# Stepwise replacements in a minibinder against a hemerythrin-like protein

The target was a hemerythrin-like domain-containing protein from Bdellovibrionales.

Target sequence: MAENFLKWDPNLYGVNIATMDAEHKQLVEYMNQLHTNVENKASKAILQKSLTDLFNYTLKHFKDEEELFKKIPNYSFKNAHVKIHEDLIAKLKTYAATFEKTGTFPPDFFVFLKVWLTAHIAGIDMKYSNALYNKAA

Starting binder sequence: QSPEQIAERALRLGRGLSSYFIFAVRVAVDQYREIRANAGSDSPEMRRAKLRLRHLVNLLLENIRDREARRALRQILRVVFN

In silico complex, binder last:
């Protein structure tokens, strides 16, 4: 098996909510697509499209999660979770601005994506799943 | 060194890292604390939680170069997996 940037694994990333698991898997696919295009030295236009696709899907996904939070009557971590989404978006905007100026990504961009994704999906997103199923905090 | 001292050391050393590593260390410590609060359980949920903690910590160890931060992260795994 080739070394992929990210490999979807429901044991590592699943949150037991079918619609959210599908969105998390799609997010992984956008991240891999961008990584592959960078590795293949794709044109700036293709890299920009891949980055825009990832960014727009991240916004949609966070909006979908935040709509789900409204349906969970006792999700005490809701406001902190929204703040975590805002911080990621701000960081992605910083990387996007650097790419627009230089045509390249900083060396740590893909480390950032992998670490952030792993910590957020596997760690933070389980909090809303636990709240939805009335599990102890 | 107590399990909570290990957690606090990891958080302290994590503050000297980039912002996304700080975030991930905080998540790892939260996972560590939750696993310890349910110590003795052998449920599928507990086994999954331990797998996720190991995956996150190993990812951090692959990317963090600071020796003291790496040592603190390894201590988290030692306590959880004995």
């Amino acid at each position: 098996m080739a070394e992929n940037f990210l490999k979807w694994d429901p044991n590592l990333y699943g949150v037991n909510i079918a619609t959210m698991d599908a969105e998390h898997k799609q997010l992984v696919e956008y991240m891999n697509q961008l990584h592959t295009n960078v590795e293949n030295k794709a044109s700036k236009a293709i890299l920009q499209k891949s980055l825009t696709d990832l960014f727009n899907y991240t916004l949609k996904h966070f909006k979908d999660e935040e709509e789900l939070f409204k349906k969970i009557p006792n999700y005490s971590f809701k406001n902190a979770h929204v703040k975590i989404h805002e911080d990621l978006i701000a960081k992605l905007k910083t990387y996007a601005a650097t790419f627009e100026k230089t045509g390249t990504f900083p060396p740590d961009f893909f480390v950032f994506l992998k670490v952030w994704l792993t910590a957020h999906i596997a760690g933070i997103d389980m909090k809303y799943s636990n709240a939805l199923y009335n599990k102890a905090a | 060194q107590s399990p909570e001292q290990i957690a606090e050391r990891a958080l302290r050393l994590g503050r000297g890292l980039s912002s996304y590593f700080i975030f991930a260390v905080r998540v790892a410590v939260d996972q560590y604390r939750e696993i310890r609060a349910n110590a003795g359980s052998d449920s599928p949920e507990m086994r999954r939680a331990k797998l996720r903690l190991r995956h996150l910590v190993n990812l951090l160890l692959e990317n963090i170069r600071d020796r003291e931060a790496r040592r603190a992260l390894r201590q988290i795994l030692r306590v959880v997996f004995n």

All structures here were predicted, and every binding outcome was computed from them rather than measured.

## Step 1: Tyr20Phe + Phe21Tyr + Glu34Arg

The bottom line on Tyr20Phe + Phe21Tyr + Glu34Arg was essentially unchanged predicted binding. All three positions lay in the binder's second helix. Phe20 kept the target's Phe112 and Val115 and traded Val111 for Trp116, while Tyr21 held Val111 but lost Val115. Arg34 only grazed the target's Asn130. Both aromatic rings still met the same hydrophobic patch, which may explain the tie. The starting design was kept.

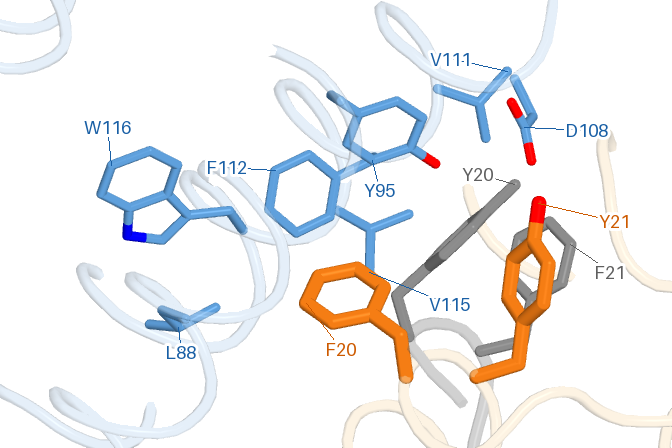
Tyr20Phe and Phe21Tyr near target Val111, Phe112, Val115 and Trp116, with old side chains in gray, new ones in orange and target residues in blue. Throughout, dashed lines are the polar contacts of just the one model drawn; the discussion ignores those that don't recur across predictions.

## Step 2: Leu60Lys

When Leu60Lys was introduced into the binder's third helix, predicted binding weakened sharply. Both side chains merely brushed the target's Val115, but the second helix sat differently. Binder Tyr20 left target Phe112 and Val115 for Ile84, and binder Val27 lost target Ala119. Leu60 may have supported the packing between the binder's helices, a job that suits a charged lysine poorly. The replacement was dropped.

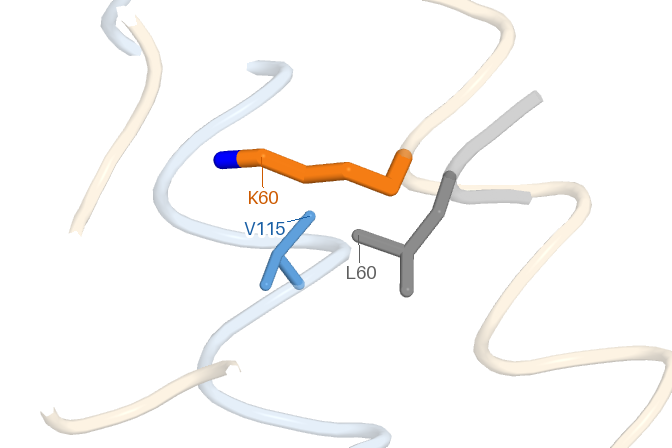
Leu60Lys beside target Val115.

## Step 3: Gln31Ile

Next to the starting design, the Gln31Ile variant was predicted to bind better. Gln31, in the second helix, had lightly touched the target's Ala122 and Gly123, and isoleucine lightly touched only Gly123. Elsewhere, binder Leu51 settled against target Asn11. A nonpolar side chain plausibly suited this small, bare stretch of target helix, although the contacts alone did not explain the gain. This variant became the best design so far.

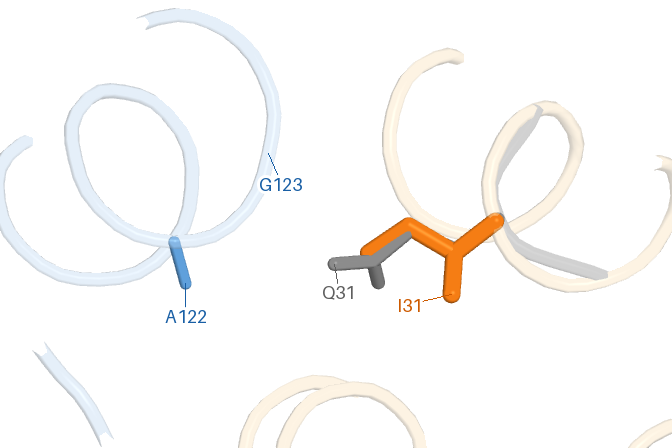
Gln31Ile facing target Ala122 and Gly123.

## Step 4: Phe23Ile + Arg48Phe + Leu56Phe

For Phe23Ile + Arg48Phe + Leu56Phe, the computed verdict was much poorer binding. Phe23, in the second helix, had nestled among the target's Ile84, Ala119, His120 and Ile124, whereas the shorter isoleucine made no lasting contact. In the third helix, Phe48 stayed peripheral and Phe56 kept leucine's partners, target Thr118 and Ala119. Losing the ring at position 23 was the most visible damage, but the three effects could not be separated. None was retained.

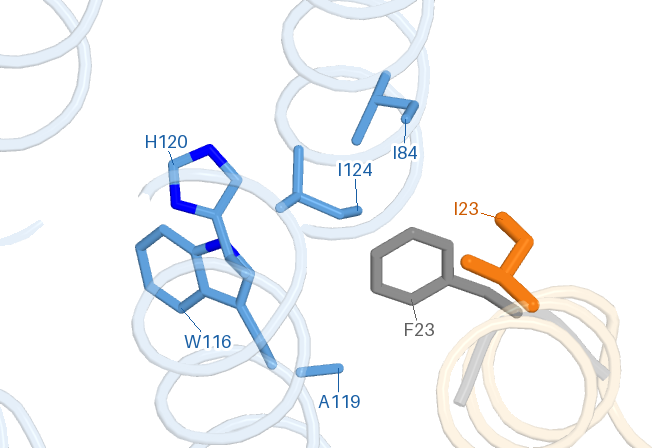
Phe23Ile among target Ile84, Trp116, Ala119, His120 and Ile124.

## Step 5: His55Asn

With His55Asn in the third helix, binding was expected to stay about the same. Histidine had rested against the target's Leu12 and formed a hydrogen bond with its Tyr13. Asparagine kept the Leu12 contact and gave up the bond, which suggested that this bond contributed little. The best design so far kept its histidine.

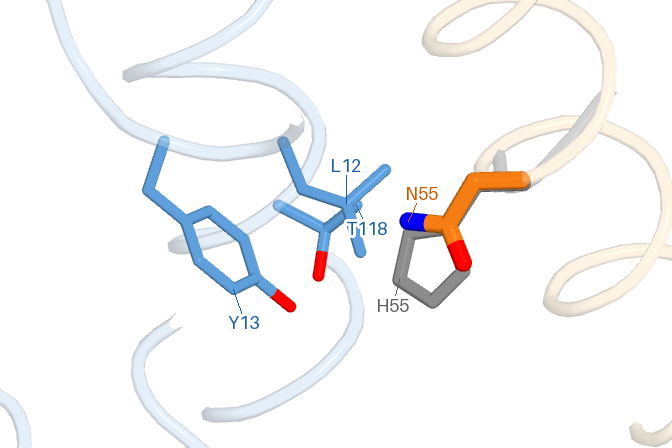
His55Asn near target Leu12, Tyr13 and Thr118.

## Step 6: Arg48Ser

Compared with the best design so far, the Arg48Ser variant bound about equally well in the prediction. Arg48 had only skimmed the target's Asn11 and Asn16, and serine still skimmed Asn11. Binder Leu51 lost its contacts with target Asn11 and Leu12, while binder Asp30 gained a salt bridge to target Lys127. A long, charged side chain seemed dispensable at this edge, but serine offered no advantage and was not adopted.

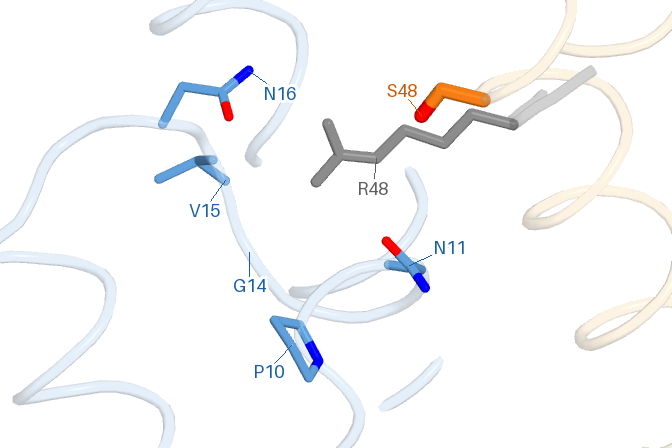
Arg48Ser near target Pro10, Asn11, Gly14 and Asn16.

## Step 7: Leu56Tyr

The bottom line on Leu56Tyr was poorer predicted binding. Tyrosine lay against the target's Thr118 and Ala119, just as leucine had. However, binder Phe23 lost target His120 and binder Leu51 lost target Asn11 and Leu12, despite a few new contacts elsewhere. A bulky ring may have fitted badly against this close-lying helix, a reading consistent with the Phe56 variant in step 4. Leucine stayed.

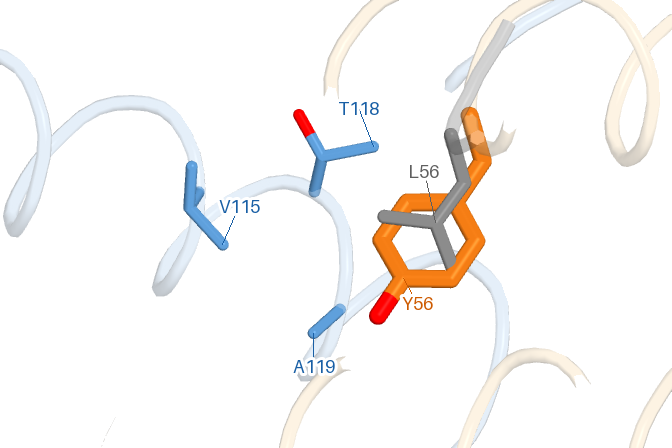
Leu56Tyr against target Val115, Thr118 and Ala119.

## Step 8: Val27Gly

Once Val27Gly was introduced, modelled binding fell steeply. Valine, one turn along the second helix from Phe23, had covered the target's Ala119 and Ile124. Glycine made only glancing contact with target Gly123 and Ile124, and binder Phe23 slipped away from target Ala119 and His120. Removing the side chain probably left a hydrophobic gap, and glycine's flexibility may also have loosened the helix. Valine was retained.

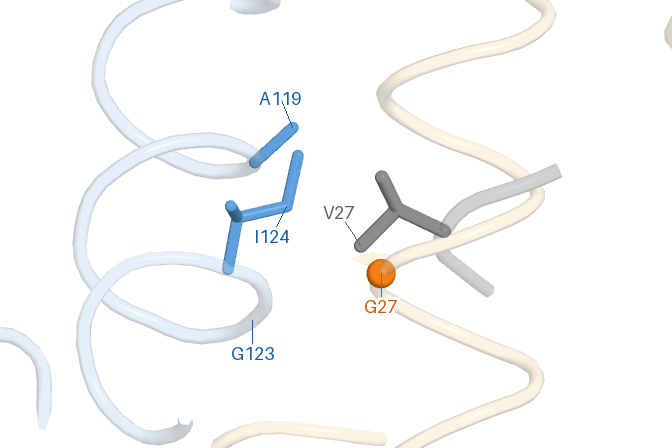
Val27Gly opposite target Ala119, Gly123 and Ile124.

## Step 9: Ala24Gly + Arg48Val + Leu56His

Next to the best design so far, the Ala24Gly + Arg48Val + Leu56His variant was predicted to bind far worse. Direct contacts hardly changed: position 24 still brushed the target's Val115 and Ala119, position 48 its Asn11, and His56 still met its Thr118 and Ala119. A glycine within the second helix and a polar ring in leucine's place were both plausible liabilities, but neither was isolated. All three replacements were discarded.

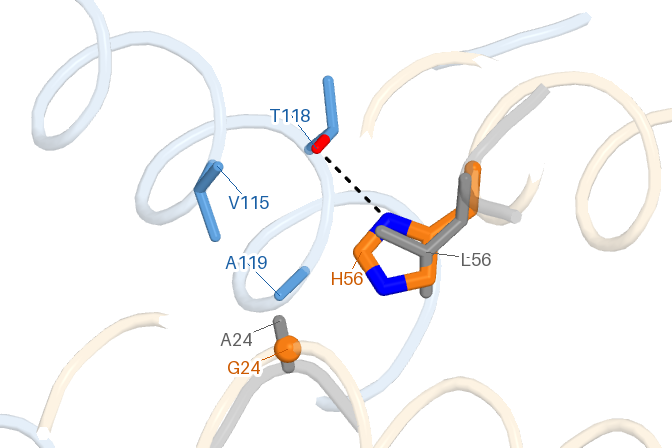
Leu56His and Ala24Gly near target Val115, Thr118 and Ala119.

## Step 10: Gly14Ala

For Gly14Ala, the computed result was improved binding. This position lay in the binder's first helix and had no persistent contact with the target in either form, although binder Arg52 gained a contact with target Met126. Alanine favors helices more than glycine does, so it may have steadied the scaffold behind the binding face. The replacement joined Gln31Ile in the best design so far.

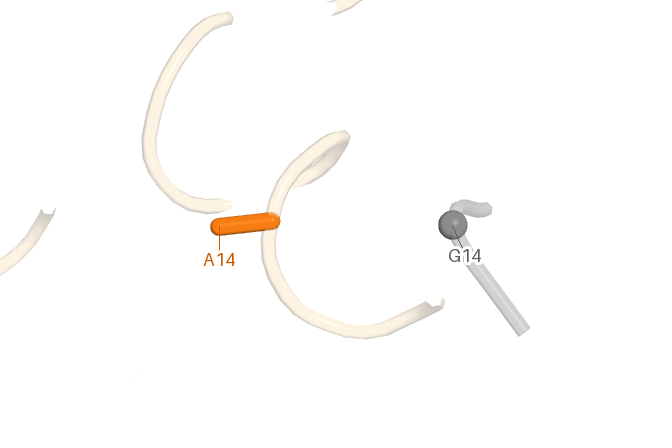
Gly14Ala, with the old binder laid onto the new pose and no target residue close enough to be drawn.

## Step 11: Arg52Tyr

When Arg52Tyr was introduced into the third helix, predicted binding weakened greatly. Arginine had formed hydrogen bonds with the backbone of the target's Asn11, Leu12 and Gly14. Tyrosine instead bonded to the backbone of target Thr118, Ala119 and Gly123, and binder Arg48 took over the bonds to target Leu12 and Gly14. These substitutes apparently could not match an arginine at position 52, whose long reach and several hydrogen donors suit a cluster of backbone carbonyls. Arg52 was kept.

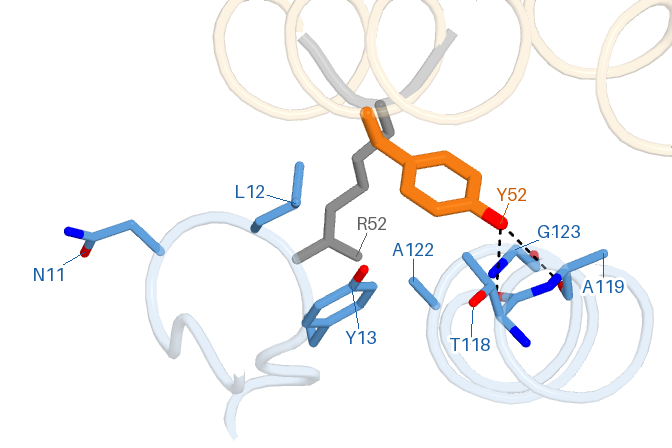
Arg52Tyr between target Asn11, Leu12 and Tyr13 and target Thr118, Ala119, Ala122 and Gly123.

## Step 12: Phe23Asp

Relative to the best design so far, the Phe23Asp variant was expected to bind worse. Phenylalanine had touched the target's Ile84, Trp116, Ala119, His120 and Ile124, and aspartate held on to none of them. Short and charged, it was ill suited to this largely hydrophobic pocket. Isoleucine had also lost contact here in step 4, so size and shape probably mattered along with hydrophobicity. Phe23 remained.

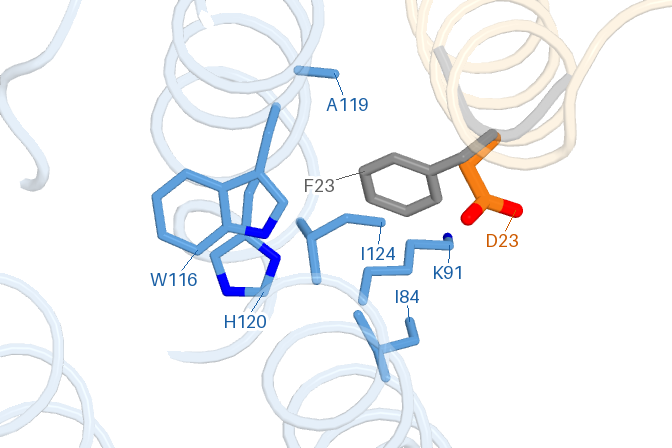
Phe23Asp near target Ile84, Lys91, Trp116, Ala119, His120 and Ile124.

## Step 13: Tyr32Met + His55Asn + Ala69Val

The bottom line on Tyr32Met + His55Asn + Ala69Val was improved predicted binding. Position 32, in the second helix, and position 69, in the fourth, had no stable target contact before or after. Asn55 again kept the target's Leu12 without the hydrogen bond to Tyr13, and binder Ile31 came to rest on target Ala122. His55Asn alone had been neutral in step 5, which hinted at an indirect effect of the other replacements or of the combination. No single one could be credited, and all three were carried forward.

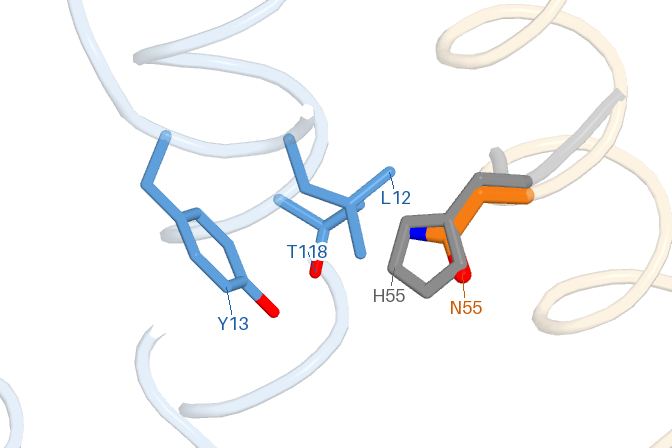
His55Asn beside target Leu12, Tyr13 and Thr118.

## Step 14: Arg52Phe

With Arg52Phe introduced, modelled binding became much weaker. Arginine's hydrogen bonds to the backbone of target Pro10, Asn11, Leu12 and Gly14 vanished, and the ring lay against target Thr118, Ala122 and Gly123. Binder Arg48 again bonded to target Leu12 and Gly14 without rescuing the result. Both aromatic replacements therefore suggested that ring packing could not stand in for this arginine's backbone bonds, and arginine stayed.

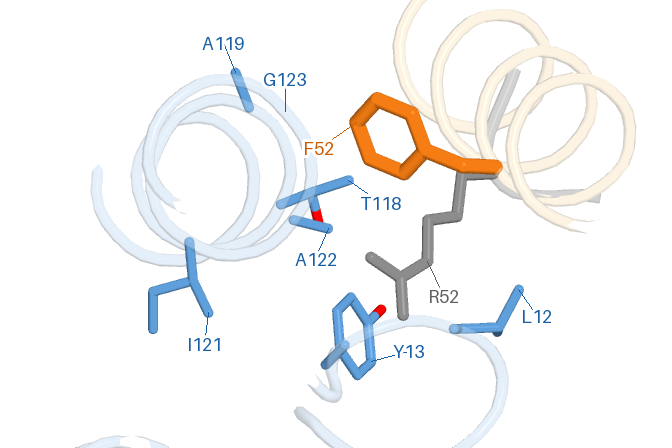
Arg52Phe near target Leu12, Tyr13, Thr118, Ala122 and Gly123.

## Step 15: Tyr20Glu

Next to the best design so far, the Tyr20Glu variant was predicted to bind about equally well. Tyrosine had formed a hydrogen bond with the target's Asp108 and lain against its Val111, Phe112 and Val115. Glutamate kept the last two, added target Trp116 and made a salt bridge with target Lys91. The site seemed to lie at the rim of the hydrophobic patch, where a charged tip could find a partner. Tyrosine was kept.

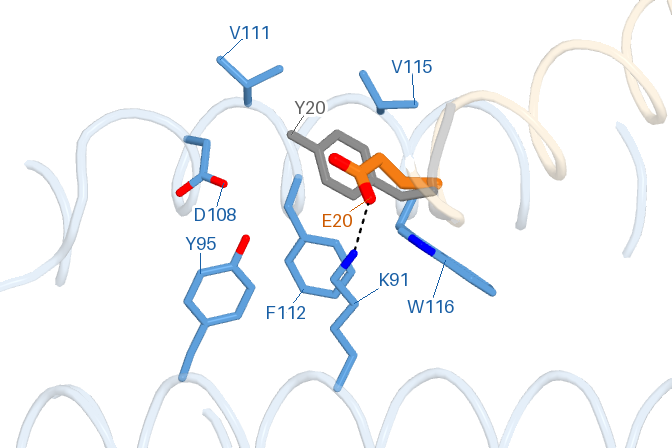
Tyr20Glu near target Lys91, Asp108, Val111, Phe112, Val115 and Trp116.

## Step 16: Tyr20Leu

For Tyr20Leu, the computed verdict was binding largely unaffected. Leucine contacted the target's Phe112, Val115 and Trp116 with neither the hydrogen bond nor the salt bridge, and binder Phe21 lost target Val111. Every side chain tried at position 20 had reached target Phe112 and Val115, so covering them probably mattered more than any polar bond. This replacement was not adopted.

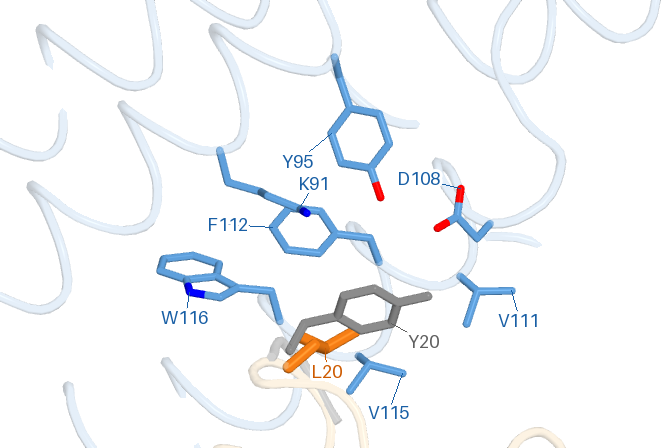
Tyr20Leu near target Val111, Phe112, Val115 and Trp116.

## The final design

The best design overall came from step 13 and carried Gly14Ala + Gln31Ile + Tyr32Met + His55Asn + Ala69Val. It was predicted to bind far better than the starting design, and its interface was modelled with confidence.

Final binder sequence: QSPEQIAERALRLARGLSSYFIFAVRVAVDIMREIRANAGSDSPEMRRAKLRLRNLVNLLLENIRDREVRRALRQILRVVFN

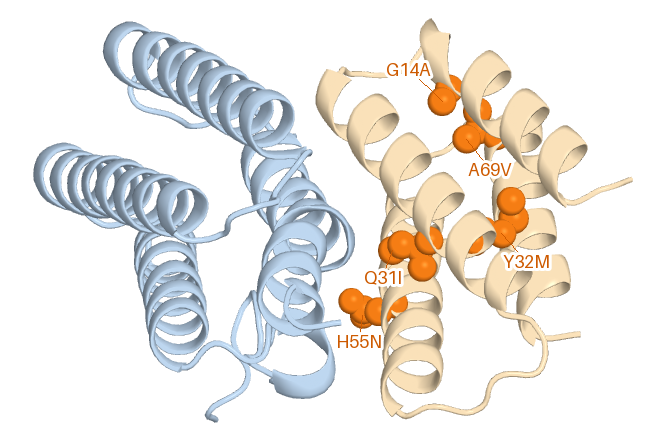
The whole final complex, with the target in pale blue, the binder in pale orange and the side chains that differ from the start as orange spheres.

## What this target wants from a binder

The predictions favored a hydrophobic face, built from the binder's second and third helices, laid along the target helix that runs through Val111 to Ile124. At its center they favored a large nonpolar ring at binder position 23, in the pocket by target Ile84 and His120, with valine at 27 and leucine at 56 around target Ala119. Isoleucine was preferred to glutamine at 31, near target Ala122. Binder Phe21 and Leu59 extended this face over target Val115, although neither was tested alone. The main polar anchor was binder Arg52, bonded to the target backbone from Pro10 to Gly14.

Binder positions 20, 48 and 55 were more forgiving, and extra salt bridges at the edges came with no predicted gain. Positions off the interface also mattered, with alanine favored over glycine at 14. The replacements to avoid, according to the predictions, were rings at 52 or 56, shorter side chains at 23, glycine at 27 and lysine in place of Leu60.